The antibody Fv covered a glutamate-rich surface of a DUF2155 domain-containing protein from Hyphomicrobiales, spanning short helices, strands and the loops around them.

Target: MALRQTLCVSMLVAASPAPAAEDFIDGVYLQSEELCAQAKKGKLQDVIEAGNIVLSARGLEGVEYNCEFLQVTKASRSPSWAVTAICQEPGFVFPDVLSVTQMSPKQIDLVSVRPVDDESEQAGNGGSYFHCEGVALP

Starting Fv: VH: QVQLVQSGAEVKKPGASVKVSCKGSGYTFIVYAMHWVRQAPGQRLEWIGEINPARGRTRYNQKFKGRVTLTVDISASTAYMELSSLRSEDTAVYYCARILLVTNKDDIWGQGTLVTVSS VL: DVVMTQSPLSLPVTPGEPASISCRSSQSLVYSKGYTYLNWYLQKPGQSPQLLIYGGSNRASGVPDRFSGSGSGTDFTLKISRVEAEDVGVYYCMQHLRRPFTFGQGTKVEIK

Folding the sequences together gives this model.
């Protein structure tokens, strides 16, 4: 009398690995190469105070605005990541999800799931970001 | 010296469009947003919108959405405001301004451009 | 929209006398880190607006120390300790915490 048992292996989903998040963002990124040139001249604070957004490992940061990156998940079939974030500005806290694509060694493109229109003050977290070599956050 | 110099006065008929230019000098144009503000005769100042030159990102006062377009030409250090479907109520002096959001002690305003809309 | 309300709307003054202008916002203009998103402007006759006070209380470059700003939250005051002939014009408060940026009605300061 032979008893056959099929073992059912439950796959545990591990927490998002931190190394993928670290590989995602290294250094400071700004929304144009000219802004990076200004930041390299020691004008990063002026660039921020003028209303420009900084991308770094901490997330997106501007004047009275930030998006904290909560989870970064690397895609297996493209040079891309999916990012979940909590964003805040005066009077509002809201979530966002961004697709992030490495376009070149110096350029990252972000696309937000939130619609971009003239009525949204901060829905447009997307755009192109350029690596500013040698620039540190204040 | 930092300045904003605007194009000259314009007289338009209702239904036409106007495009006002604003040339910045003495500062790094791409870094700072350009704001547009108007003042009708005897009225308060009214914010029209802003443009961030680095990405061309615009924000508009909802009152003007659909009729106003803000653009920049970074190589010329010049911002533009185009207002379409003009009405007599659009008669005003139009200003460009570099208004800073936090901790800047120097706003810069253009000299103003009178736009007169009459039939 | 944030509503900005000034008083008085007209302020005749004798040279050498103090002047006081109030501005009230429909919501608080203070947010994180305690910054106050209120500016004061002077528009002299025939001229563009010029910045007098930023952050509720900080004088802009070249502004005489007879000008001072104070206030908190929703209530703000511009004071001129001794009015001079060159101070005539219309004074505006402006908030820039939320878009659209909005201005008060203006206070016309005149000599006598």
């Amino acid at each position: 009398m032979a008893l056959r048992q099929t073992l059912c292996v439950s796959m545990l989903v591990a927490a998002s690995p931190a190394p993928a998040a670290e590989d995602f963002i290294d250094g400071v990124y700004l929304q144009s190469e000219e802004l990076c040139a200004q930041a390299k001249k020691g004008k990063l604070q002026d660039v921020i105070e003028a209303g420009n957004i900084v991308l770094s490992a901490r997330g997106l940061e501007g004047v009275e605005y930030n998006c904290e990156f909560l989870q970064v998940t690397k895609a297996s079939r493209s040079p891309s990541w999916a990012v979940t974030a909590i964003c805040q500005e005066p009077g509002f806290v809201f979530p966002d999800v961004l697709s992030v694509t490495q376009m070149s060694p110096k350029q990252i493109d972000l696309v937000s799931v939130r619609p971009v229109d003239d009525e949204s003050e901060q829905a447009g977290n997307g755009g192109s970001y350029f690596h500013c070599e040698g620039v540190a956050l204040p | 010296q930092v300045q904003l110099v605007q194009s000259g006065a314009e007289v338009k008929k209702p239904g036409a469009s106007v495009k006002v230019s604003c040339k910045g000098s003495g500062y790094t144009f791409i870094v700072y947003a350009m704001h547009w503000v108007r003042q009708a005769p005897g009225q308060r100042l009214e914010w029209i919108g802003e443009i961030n030159p680095a990405r061309g990102r615009t924000r508009y006062n909802q009152k003007f959405k659909g009729r106003v377009t803000l653009t920049v030409d970074i190589s010329a250090s010049t911002a533009y405001m185009e207002l379409s479907s003009l009405r007599s109520e659009d008669t005003a002096v139009y200003y460009c301004a570099r208004i800073l959001l936090v901790t800047n002690k120097d706003d810069i305003w253009g000299q103003g451009t009178l736009v007169t809309v009459s039939s | 929209d944030v509503v900005m309300t000034q008083s008085p709307l007209s302020l005749p003054v004798t040279p050498g006398e103090p002047a006081s202008i109030s501005c009230r916002s429909s919501q608080s203009l203070v947010y994180s880190k305690g910054y106050t998103y209120l500016n004061w402007y002077l528009q002299k006759p025939g001229q563009s607006p010029q910045l007098l006070i930023y952050g509720g209380s900080n004088r802009a470059s070249g502004v005489p120390d007879r000008f001072s700003g104070s206030g908190s939250g929703t209530d703000f005051t511009l004071k001129i300790s001794r009015v001079e002939a060159e101070d005539v014009g219309v004074y505006y408060c402006m908030q820039h915490l939320r878009r659209p940026f909005t201005f008060g009605q203006g206070t016309k300061v005149e000599i006598k």

All structures and outcomes were computed, with a predicted interface score rather than an experiment deciding each comparison. HC and LC mark the binder's heavy and light chains, each numbered sequentially.

The first variant was HC I30E/N52A/T103E, at positions that touched target Glu34, Asn52 and Glu49, respectively. Predicted affinity stayed about level, and the start remained the baseline. HC Glu30 gained a hydrogen bond to target Ser32 while HC Ala52 lost the one to target Asn52, so the effects may have cancelled.

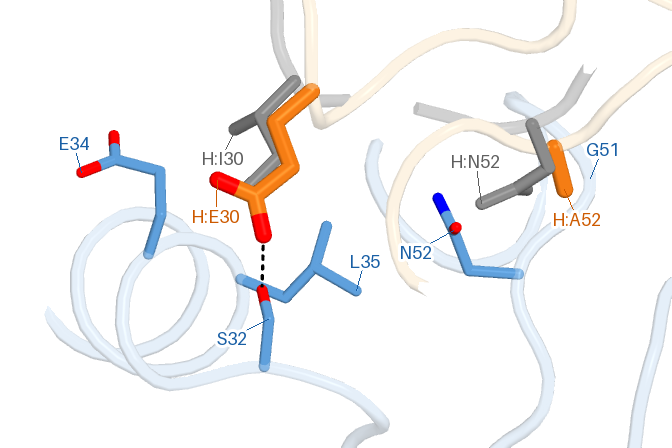
HC I30E/N52A near target Ser32, Glu34 and Asn52, with old side chains gray, new ones orange and the target blue. Dashes in these pictures mark polar contacts in a single prediction; a bond that most other predictions lack is treated as absent in the text.

HC V31I/Y32D/R59Q replaced a valine against target Gln38 and Val47, a tyrosine against Ala50, and an arginine bonded to the Glu121 backbone. It came out far behind in the prediction. No reliable pose emerged, possibly because the swaps made the binder more negative opposite an acidic surface.

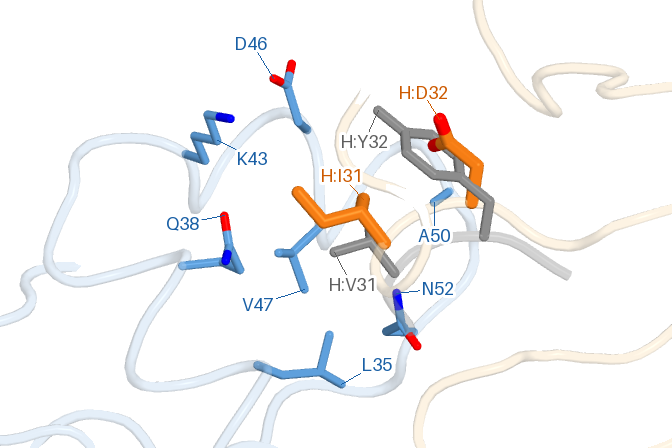
HC V31I/Y32D near target Gln38, Val47 and Ala50.

Next came HC T28W/Y32K with LC Y31S. The HC residues had touched target Gln38 and Ala50, and the LC tyrosine lay against target Glu64, Glu89 and Pro90. Predicted affinity fell sharply. The Fv could not be placed with confidence, perhaps from losing two aromatic contacts, though no swap can be singled out.

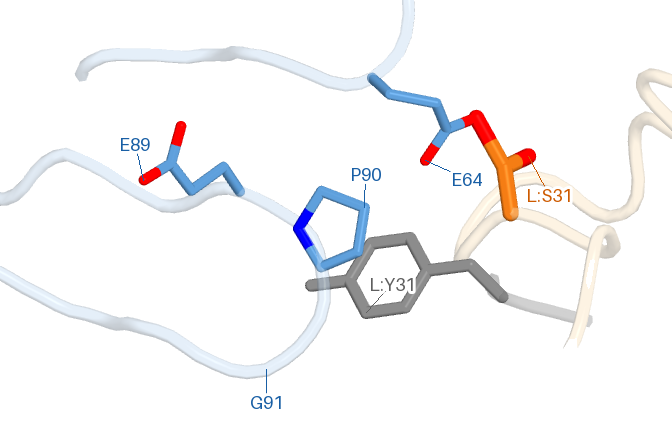
LC Y31S near target Glu64, Glu89 and Pro90.

HC R59E reversed the charge of the CDR-H2 arginine resting on target Glu121. This was predicted to be very harmful, and the pose became uncertain. Repulsion between carboxylates is a likely cause.

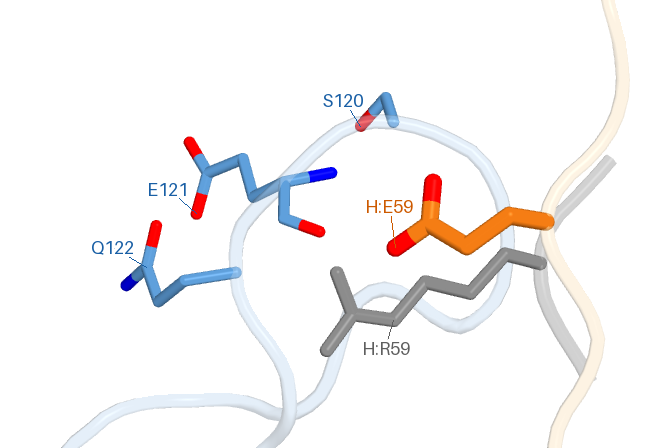
HC R59E beside target Glu121.

LC L97K changed the CDR-L3 leucine lying against target Pro90. The variant was far inferior by the score and had no dependable pose. A charged lysine probably made a poor partner for the nonpolar proline ring.

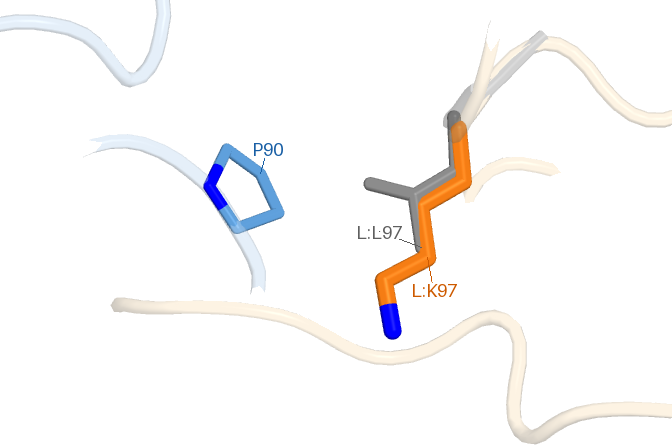
LC L97K beside target Pro90, laid onto the baseline pose.

LC Y31Q removed the CDR-L1 ring that contacted target Glu64, Glu89 and Pro90 and hydrogen-bonded to the Glu89 backbone. Predicted affinity fell. Glutamine kept only the Pro90 contact, and HC Arg59 and LC Ser32 lost hydrogen bonds too, suggesting that tyrosine steadied this particular pose.

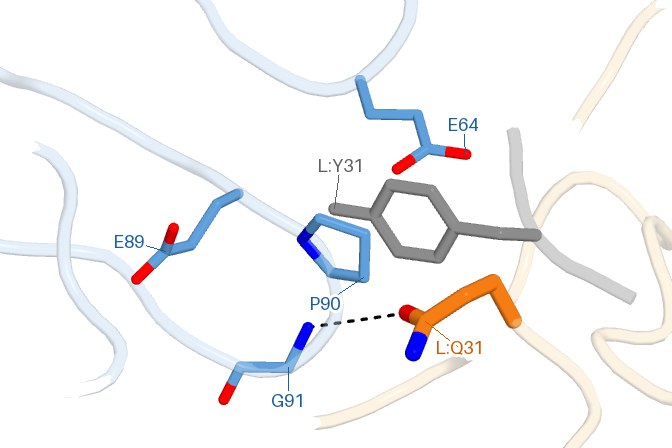
LC Y31Q near target Glu64, Glu89 and Pro90.

In LC Y37W/R98E/R99G, the old tyrosine had hydrogen-bonded to target Glu64, the first arginine grazed target Pro90 and Glu121, and the second rested on Glu121. The set was expected to hurt badly. With no trustworthy pose, lost positive charge and a disturbed Glu64 bond are only plausible explanations.

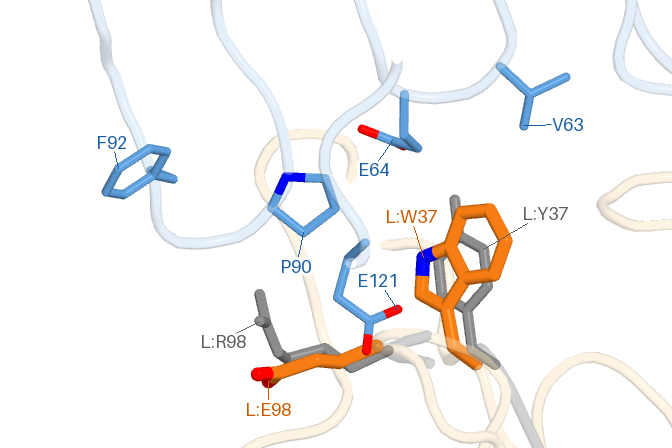
LC Y37W/R98E near target Glu64, Pro90 and Glu121.

HC R59H with LC Y31K/R99Q replaced two arginines on target Glu121 and the tyrosine on target Pro90. It came out behind in the prediction. The Fv adopted a different pose, where LC Lys31 formed a salt bridge with target Asp117 but the other two new residues made little contact. One new ion pair apparently did not cover the losses.

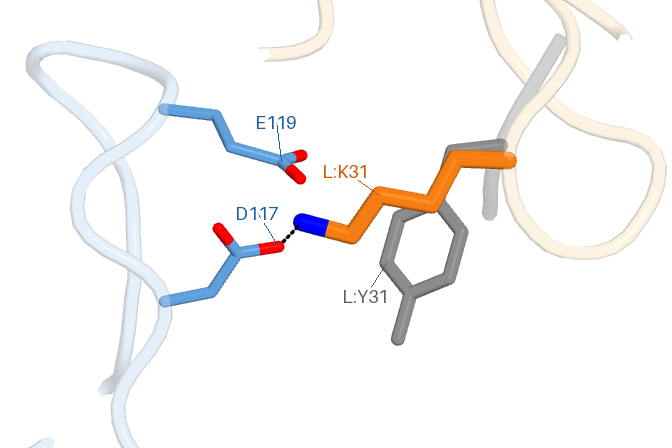
LC Y31K near target Asp117 and Glu119, with the old binder laid onto the new pose.

HC R55S shortened a CDR-H2 arginine that touched target Gln31 and bonded to the Gly126 backbone. Predicted affinity rose sharply, making this the baseline. Serine kept the Gln31 contact as the pose shifted, and HC Lys65 lost its salt bridge to target Glu119. Removing bulk may have allowed a fit worth more than the lost bonds.

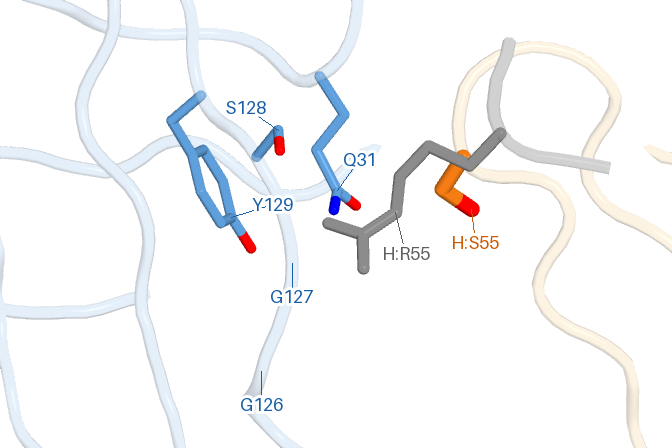
HC R55S near target Gln31 and Gly126.

HC S55N then put an amide in place of that serine against target Gln31. It was far inferior to the new baseline by the score. Asparagine only brushed Gln31. Since serine beat both larger residues, this spot seems to suit a small side chain.

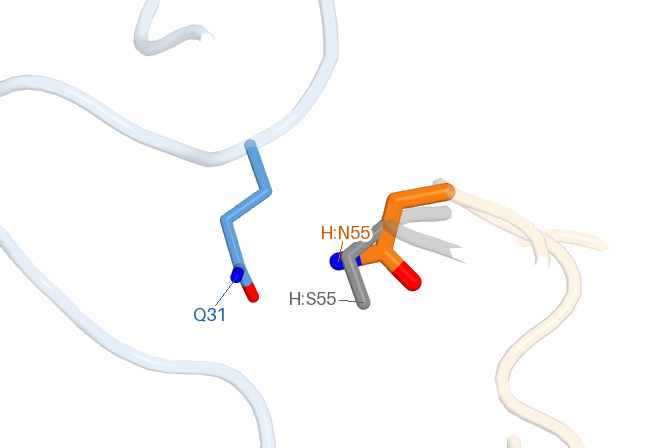
HC S55N beside target Gln31.

HC A33T altered a CDR-H1 alanine that scarcely reached target Ala50. The swap was predicted to be helpful and was carried forward. HC Thr33 made a main-chain hydrogen bond with Ala50, HC Asn52 gained a bond to the target Gly51 backbone, and HC Val31 met target Gln38. The branched threonine may have settled the loop against this stretch.

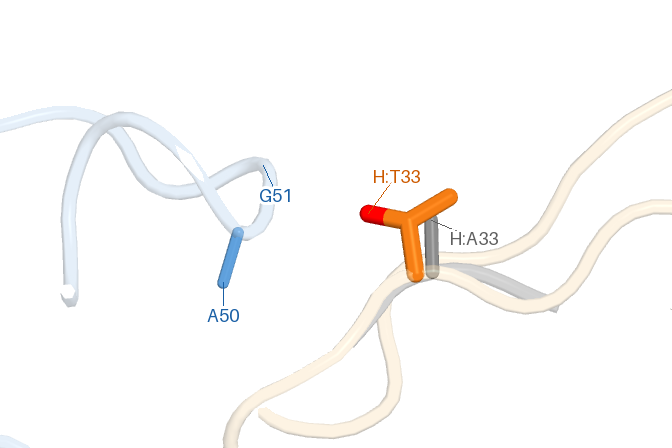
HC A33T near target Ala50 and Gly51.

HC T103K came together with LC Y31G/R98F. By then the CDR-H3 threonine had no consistent partner, the tyrosine touched target Glu64 and Pro90, and the arginine also lay on Pro90. The variant came out ahead in the prediction, and all three swaps joined the baseline. HC Lys103 formed a salt bridge with target Glu49, and LC Phe98 sat against Pro90. LC Gly31 made little contact, but neighboring Ser32 gained a backbone hydrogen bond to target Glu64. These gains may have outweighed losing the tyrosine and the HC Val31 contact with target Gln38, though no swap was isolated.

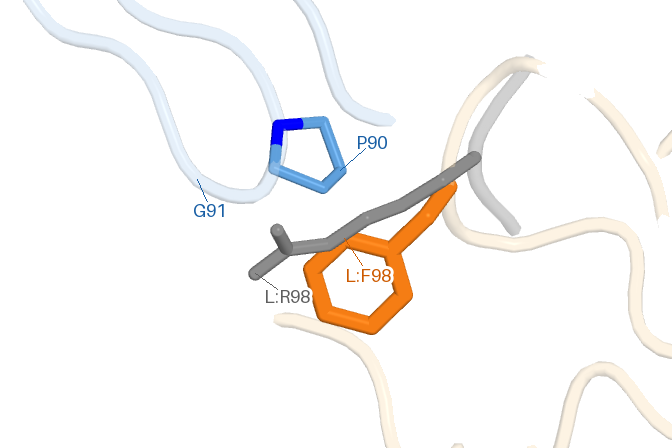
LC R98F near target Pro90 and Gly91.

HC V31Y/N52D/R57P changed a valine on target Leu35, an asparagine bonded to target Gly51 and Asn52, and an arginine on target Ala123. Predicted affinity dropped steeply. The tyrosine touched more surface, but aspartate lost the asparagine's bonds, proline hardly reached the target, and HC Thr33, Ala54 and Ser55 lost contacts. Together the swaps probably unseated both loops.

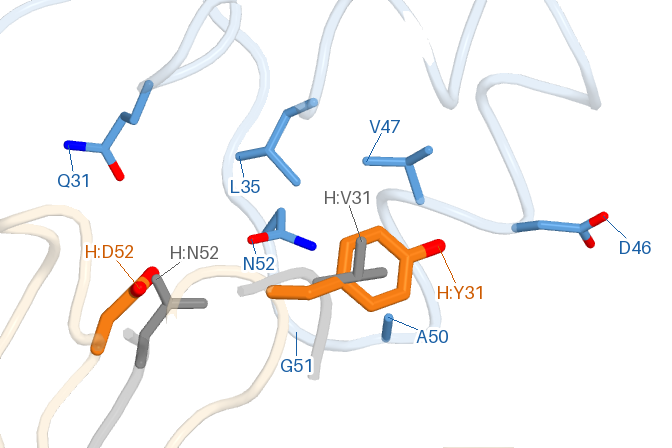
HC V31Y/N52D near target Leu35, Gly51 and Asn52.

LC K33R kept the charge of a lysine salt-bridged to target Glu61. It was predicted to be harmless but no improvement, so lysine stayed. Arginine lost the bridge and merely grazed target Glu64, suggesting that this ion pair contributed little.

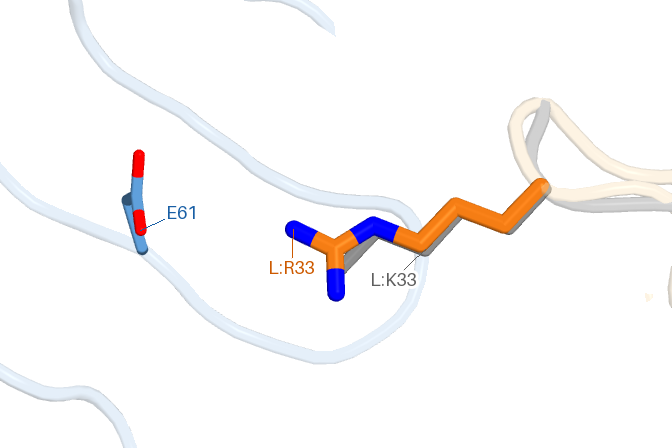
LC K33R beside target Glu61.

HC L101Y replaced a CDR-H3 leucine that touched target Val63 and shared a main-chain hydrogen bond with Glu49. The prediction was essentially a tie, and the baseline stood. Tyrosine contacted target Ala50, Gly51 and Val63, and CDR-H1 gained contacts, but losing the Glu49 bond may have offset them.

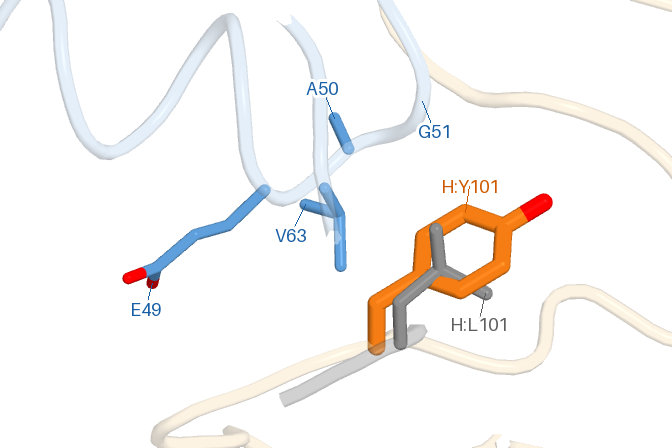
HC L101Y near target Glu49, Ala50, Gly51 and Val63.

The best design overall carried HC A33T/R55S/T103K and LC Y31G/R98F. It had a confidently modelled interface and was far superior to the start by the score.

Final Fv: VH: QVQLVQSGAEVKKPGASVKVSCKGSGYTFIVYTMHWVRQAPGQRLEWIGEINPASGRTRYNQKFKGRVTLTVDISASTAYMELSSLRSEDTAVYYCARILLVKNKDDIWGQGTLVTVSS VL: DVVMTQSPLSLPVTPGEPASISCRSSQSLVGSKGYTYLNWYLQKPGQSPQLLIYGGSNRASGVPDRFSGSGSGTDFTLKISRVEAEDVGVYYCMQHLFRPFTFGQGTKVEIK

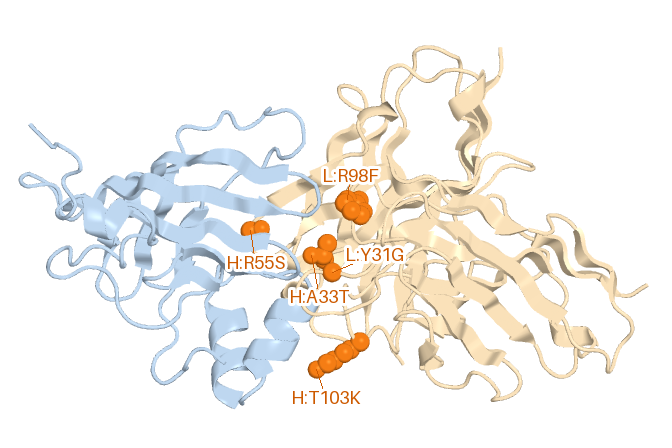
The final complex, with the target pale blue, the binder pale orange and side chains that differ from the start as orange spheres.

For this target, the predictions favor a close HC fit along target residues 49 to 52, with hydrogen bonds from HC Thr33 and Asn52 and a small serine at HC 55 against target Gln31. They also favor nonpolar side chains on target Pro90 (LC Leu97, possibly Phe98). The preferred design kept HC Tyr32 on target Ala50, and LC Ser32 and Tyr37 hydrogen-bonded to target Glu64.

Positive charge appears useful in particular places: HC Arg59, which ended up paired with target Glu89, and possibly HC Lys103 opposite target Glu49. The predictions argue against an acid at HC 59, a larger residue at HC 55, and lysine at LC 97, however acidic the surrounding surface.